# Editing a nanobody against an MmcQ/YjbR family protein

The site on this target, an MmcQ/YjbR family DNA-binding protein from Gemmatimonadota, posed a problem of mixed chemistry. Its helices and loops placed valine, methionine and leucine beside arginine, glutamate and glutamine, so a binder had to cover nonpolar surface without stranding polar groups. Every structure and binding outcome described here was predicted by computation, and none was measured.

Target sequence: MSAADLPADAGPPADRNALDRVRAICLSLPEAFEQAAWGEPTFRVRKKIFAMHASAGTHHGRGRDGLWCAAPVGVQQMLVRARPDAYFIPPYVGVKGWIGIHIDAVDDAELRGLIIQSYCRIAPRKLQALVED

Starting nanobody: QVQLQESGGGLVQAGGSLRLSCAASGSILDGNFWGWYRQAPGKQREFVAISSDYMTLYAGSVKGRFTISRDNAKNTVYLQMNSLEPEDTAVYYCNVLADNRDYWGQGTQVTVSA

Numbering ran sequentially along each chain. All edits were made in the nanobody, each mutant being built from and compared with the best design so far, called the template.

## Tyrosine 54 to leucine, leucine 97 to phenylalanine

Predicted binding was weaker with this pair. In the template, Tyr54 of CDR2 rested on target Ile116 and Cys120, while Leu97 of CDR3 covered target Gly74, Val75 and Met78. The mutant could not be placed reliably, and neither edit could be blamed alone.

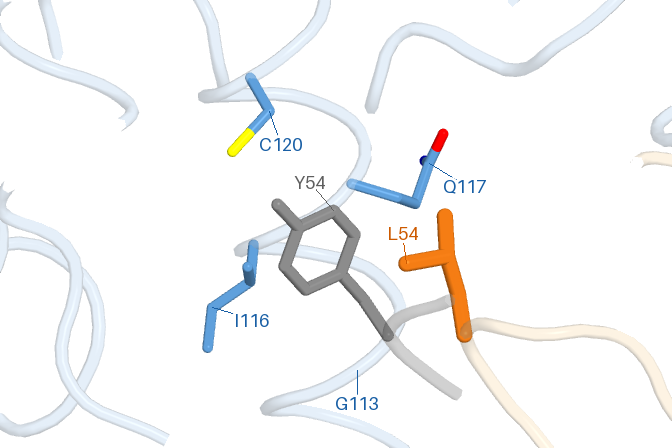
Tyrosine 54 to leucine near target Ile116 and Cys120, with the old side chain gray, the new one orange and target residues blue. Throughout, dashed lines are the polar contacts of just the one model drawn; some don't hold up in repeat predictions, and the text doesn't count them.

## Phenylalanine 33 to glutamine

Glutamine here had a negative predicted effect. Phe33 of CDR1 had lain against target Pro72, Val75, Met78 and Gln117. No dependable complex emerged, perhaps because a flexible amide covered this largely nonpolar patch poorly.

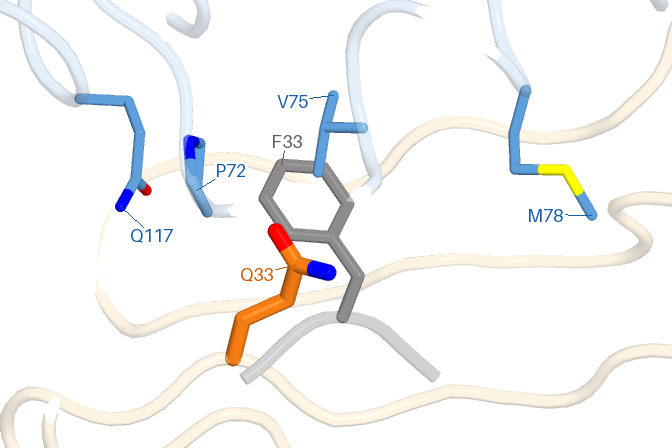
Phenylalanine 33 to glutamine, with target Pro72, Val75, Met78 and Gln117.

## Tyrosine 54 to histidine

Histidine left predicted binding about the same, and the template was retained. The smaller ring kept target Ile116 and exchanged Cys120 for Gly113 and Gln117, suggesting that this helix accepted more than one kind of ring.

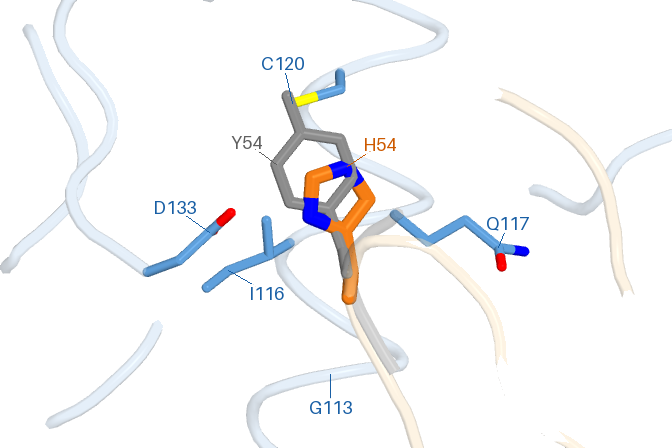
Tyrosine 54 to histidine, with target Gly113, Ile116, Gln117 and Cys120.

## Leucine 97 to serine

The serine mutant was predicted to bind more weakly. Its position on the target was uncertain, but a short hydroxyl side chain probably could not replace leucine's nonpolar cover over target Gly74, Val75 and Met78.

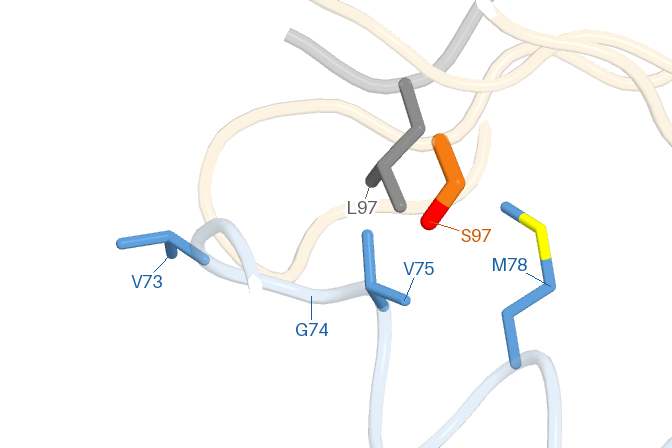
Leucine 97 to serine, with target Gly74, Val75 and Met78.

## Tyrosine 54 to aspartate

Aspartate weakened predicted binding. The edit put a short carboxylate where a ring had met target Ile116 and Cys120. No reliable arrangement resulted, plausibly because a charge is costly to shield from water against nonpolar side chains.

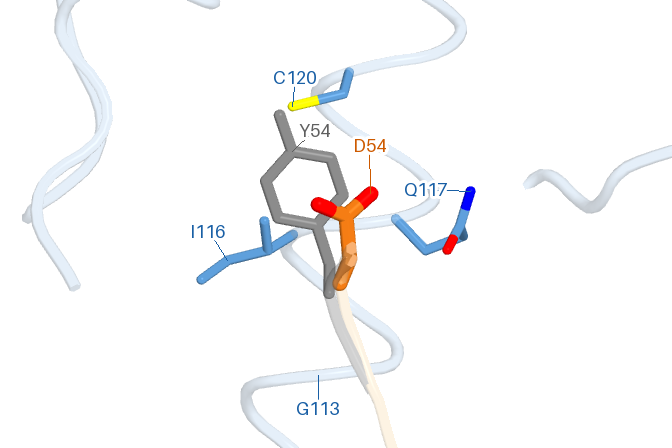
Tyrosine 54 to aspartate, laid onto the template's pose near target Ile116 and Cys120.

## Leucine 97 to isoleucine

The predicted effect of isoleucine was neutral, and leucine stayed. Of the former target partners Gly74, Val75 and Met78, Ile97 kept only Met78. Taken with the serine result, this suggested that nonpolar bulk mattered more than exact branching.

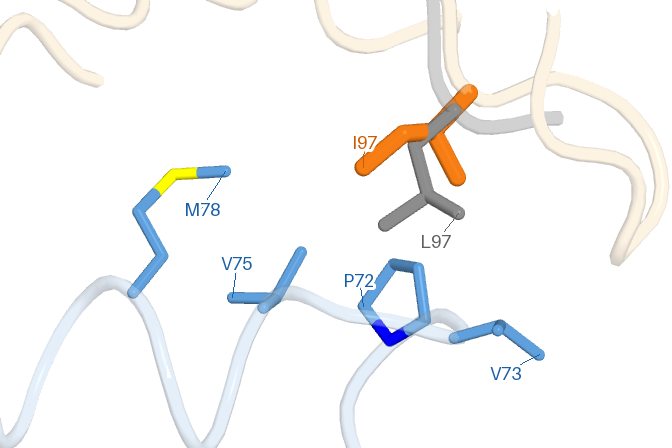
Leucine 97 to isoleucine near target Val75 and Met78, with the old binder laid onto the new pose.

## Asparagine 100 to glycine

Glycine made predicted binding much stronger and entered the template. Asn100 of CDR3 had leaned on target Val73, whereas Gly100 formed a backbone-to-backbone hydrogen bond with it. Glycine's conformational freedom may have let the two main chains align. The gain came despite the loss of a hydrogen bond from binder Ser52 to target Gln117.

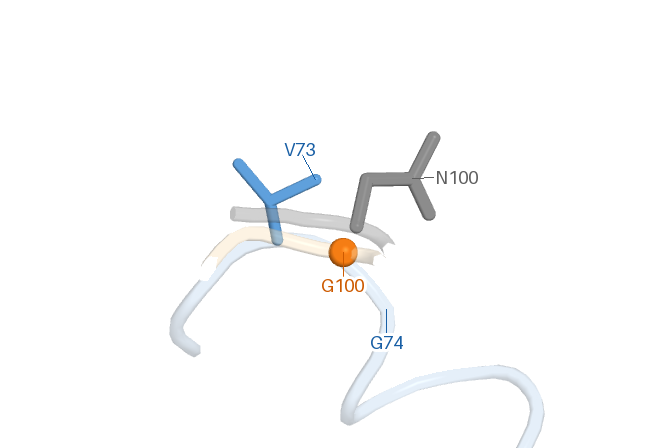
Asparagine 100 to glycine, with target Val73 and Gly74.

## Phenylalanine 33 to tyrosine, threonine 56 to leucine

The predicted effect was positive, and both edits were carried forward. Tyr33 preserved the ring's contacts with target Val75, Met78 and Gln117 and added a hydrogen bond to Gln117. Binder Met55 also reached target Leu79. Position 56 had no consistent partner before or after, so tyrosine seemed the likelier contributor, although it was not tested alone.

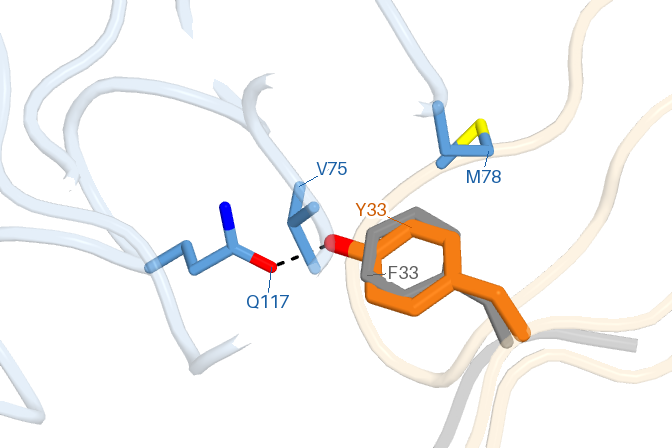
Phenylalanine 33 to tyrosine, with target Val75, Met78 and Gln117.

## Isoleucine 50 to alanine, leucine 57 to tyrosine

This mutant's predicted binding was much weaker. In CDR2, Ile50 had touched target Met78, and Leu57 target Glu110. Alanine may have left a gap over the methionine, but the complex was too uncertain to show this, and tyrosine could also have contributed.

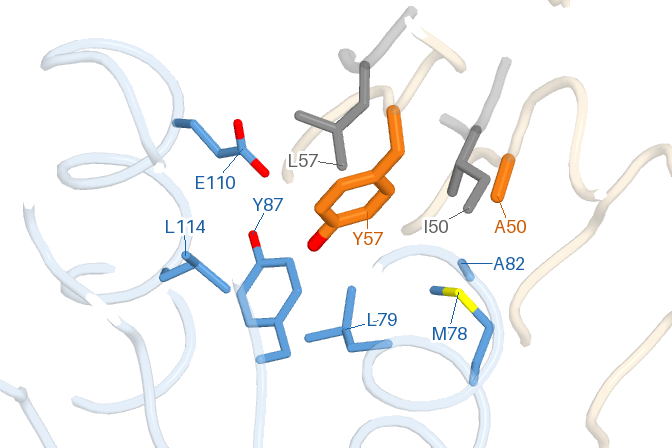
Isoleucine 50 to alanine and leucine 57 to tyrosine, with target Met78 and Glu110.

## Isoleucine 50 to tyrosine, tyrosine 54 to tryptophan, asparagine 95 to leucine

Together these edits had a strongly negative predicted effect. Ile50 had met target Met78, Tyr54 had lain along target Gly113, Ile116 and Gln117, and Asn95 of CDR3 had grazed target Arg81. The larger rings may have crowded the interface, though no trustworthy placement was available to confirm it.

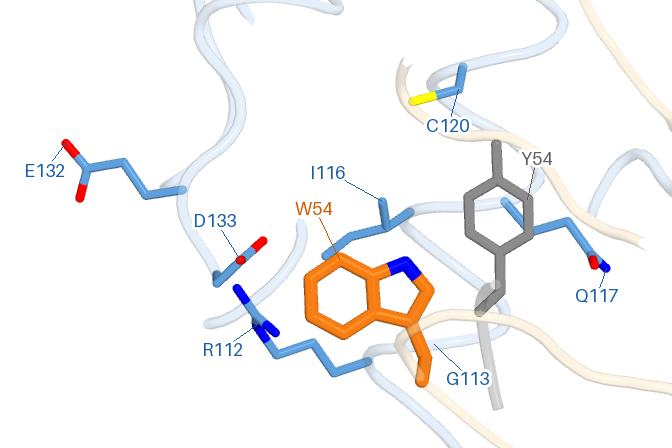
Tyrosine 54 to tryptophan, with target Gly113, Ile116 and Gln117.

## Tyrosine 33 to asparagine, tyrosine 54 to arginine, aspartate 102 to serine

Predicted binding became far weaker. The edits removed two rings bordering target Gln117, along with the CDR3 carboxylate that had formed a salt bridge with target Arg81. The mutant found no convincing position, and any of these losses could have mattered.

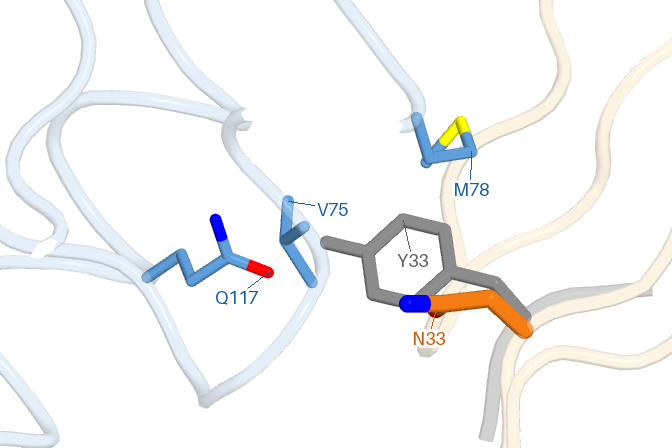
Tyrosine 33 to asparagine, laid onto the template's pose near target Val75, Met78 and Gln117.

## Tyrosine 54 to phenylalanine, aspartate 99 to asparagine

Little changed in predicted binding, and neither edit was kept. Phe54 held target Ile116 and Gln117 while trading Gly113 for Cys120, suggesting that the hydroxyl was dispensable. In CDR3, Asn99 only brushed target Val73, where Asp99 had lacked a steady partner.

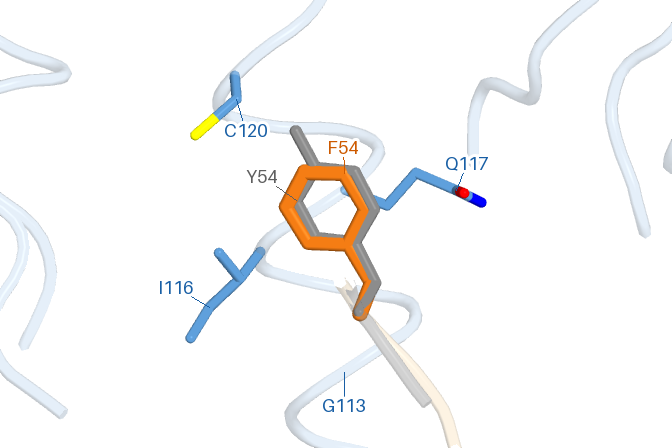
Tyrosine 54 to phenylalanine, with target Ile116, Gln117 and Cys120.

## Methionine 55 to tyrosine

Tyrosine strengthened predicted binding and joined the template. Like methionine, it lay against target Leu79 and Leu114, but it also contacted target Glu110 and hydrogen-bonded to both Glu110 and Tyr87. A ring with a polar tip apparently suited this nonpolar patch and its polar rim. Nearby in CDR2, Tyr54 shifted from target Gln117 to Cys120, and Leu57 from target Glu110 to Arg83.

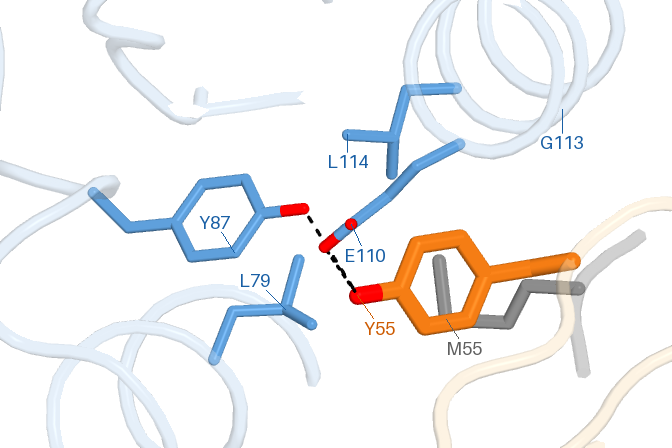
Methionine 55 to tyrosine, with target Leu79, Tyr87, Glu110 and Leu114.

## Tyrosine 54 to serine, aspartate 99 to serine

The double serine mutant was predicted to bind far more weakly. Tyr54 had spanned target Gly113, Ile116, Cys120 and Asp133, whereas Asp99 had scarcely reached target Val73. Losing the ring was the likelier cause, but the edits were not separated and the mutant's placement was unresolved.

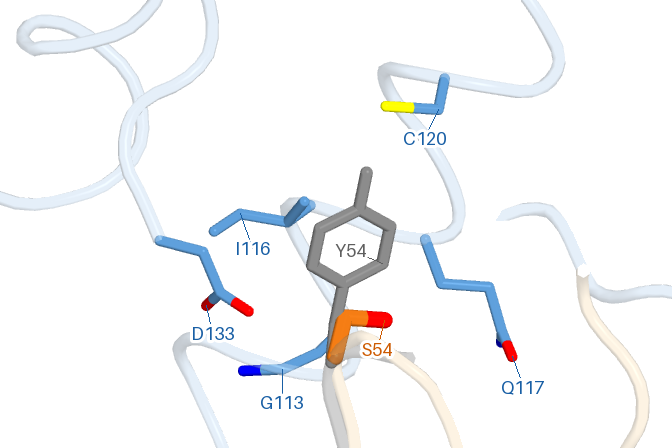
Tyrosine 54 to serine, laid onto the template's pose near target Gly113, Ile116 and Cys120.

## Tyrosine 33 to phenylalanine, leucine 57 to tyrosine, glycine 100 to leucine

A large negative predicted effect followed. Phe33 lost contact with target Met78 and the hydrogen bond to Gln117, and Leu100 lost the backbone bond to target Val73. Tyr57 kept target Arg83 and added Glu110, while binder Ser52 regained its bond to target Gln117, but these gains apparently did not compensate.

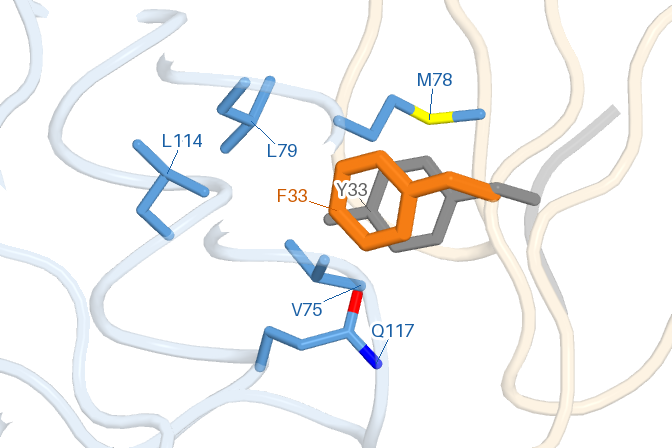
Tyrosine 33 to phenylalanine, with target Val75, Met78 and Gln117.

## Tyrosine 54 to phenylalanine, leucine 57 to valine

Predicted binding was essentially unchanged, so the template stood. Phe54 retained target Gly113, Ile116 and Cys120 but released Asp133, and Val57 touched target Glu110 as well as Arg83. Binder Phe47 gained contact with target Arg83, and binder Asp102 a salt bridge to target Arg81, without evident net benefit.

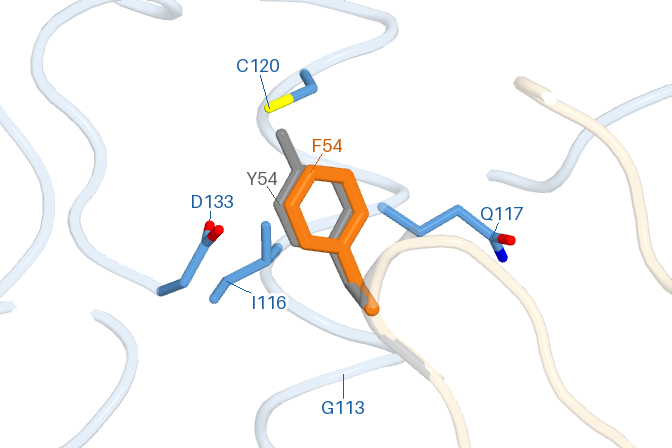
Tyrosine 54 to phenylalanine, with target Gly113, Ile116, Cys120 and Asp133.

## Aspartate 30 to lysine, serine 52 to alanine, aspartate 53 to glutamine

The combined predicted effect was positive, and all three edits were adopted. Of these CDR1 and CDR2 residues, only Asp53 had skimmed the target, at Asp133, and no replacement made steady contact. In the binder framework, Tyr37 gained packing and a hydrogen bond with target Arg81, and Phe47 met target Arg83. Meanwhile, binder Tyr33 lost its packing against target Gln117, and binder Tyr55 its bonds to target Tyr87 and Glu110. The contacts did not clearly explain the improvement.

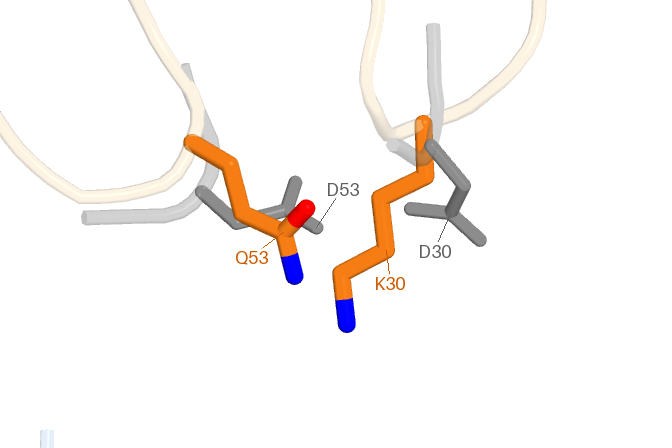
Aspartate 53 to glutamine and aspartate 30 to lysine, with no target residue close enough to draw.

## Tyrosine 55 to phenylalanine, leucine 97 to aspartate

With these edits, predicted binding was much weaker. Phe55 kept target Gly113 and Leu114 and added Met78 and Leu79, but lost its packing and hydrogen bond with Gln117. Asp97 gave up target Val75 and Met78 and only grazed Val73 and Gly74. A charge probably suited that patch poorly, consistent with the serine result at position 97, although the missing hydroxyl may also have mattered. A new hydrogen bond from binder Asn95 to target Arg81 did not rescue the mutant.

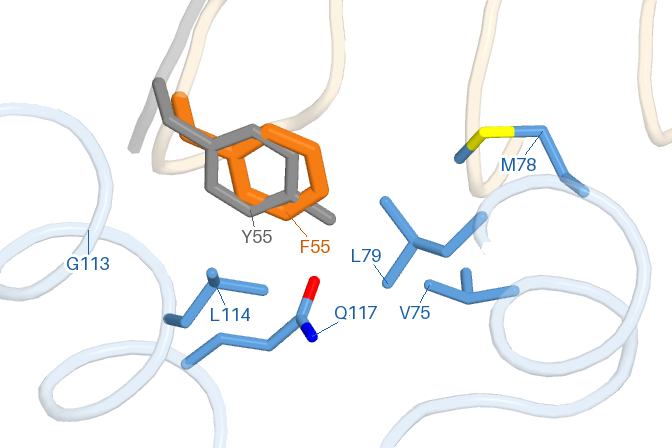
Tyrosine 55 to phenylalanine, with target Met78, Leu79, Leu114 and Gln117.

## The resulting design

The best design carried aspartate 30 to lysine, phenylalanine 33 to tyrosine, serine 52 to alanine, aspartate 53 to glutamine, methionine 55 to tyrosine, threonine 56 to leucine and asparagine 100 to glycine. Its predicted binding was much stronger than that of the starting nanobody, and its interface was modelled with confidence.

Final sequence: QVQLQESGGGLVQAGGSLRLSCAASGSILKGNYWGWYRQAPGKQREFVAISAQYYLLYAGSVKGRFTISRDNAKNTVYLQMNSLEPEDTAVYYCNVLADGRDYWGQGTQVTVSA

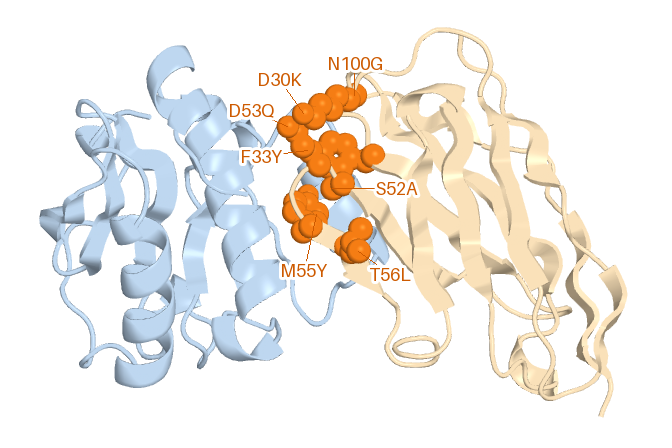
The final complex, with the target pale blue, the binder pale orange and side chains that differ from the start as orange spheres.

## What the predictions favored

The predictions favored nonpolar cover over target Val75 and Met78, supplied together by binder Tyr33, Ile50 and Leu97, with isoleucine tolerated at 97. Single edits supported glycine at 100, which bonded to the backbone of target Val73, and tyrosine at 55. In the final model, the tyrosines at 33 and 55 both combined packing with hydrogen bonds to target Gln117. Binder position 54 suited a moderately sized ring against target Ile116, whether tyrosine, histidine or phenylalanine.

Around this core, binder Tyr37 and Asp102 engaged target Arg81, Phe47 covered target Ala82 and Arg83, Leu57 met target Glu110, and Lys63 paired with target Asp107. None of these was tested alone.

In the binder, the predictions disfavored glutamine at 33, aspartate at 54 and serine at 97. With less certainty, because the edits came in groups, they also argued against resizing Ile50, placing a charge at 97, replacing Gly100 with leucine, or putting leucine, serine, arginine or tryptophan at 54.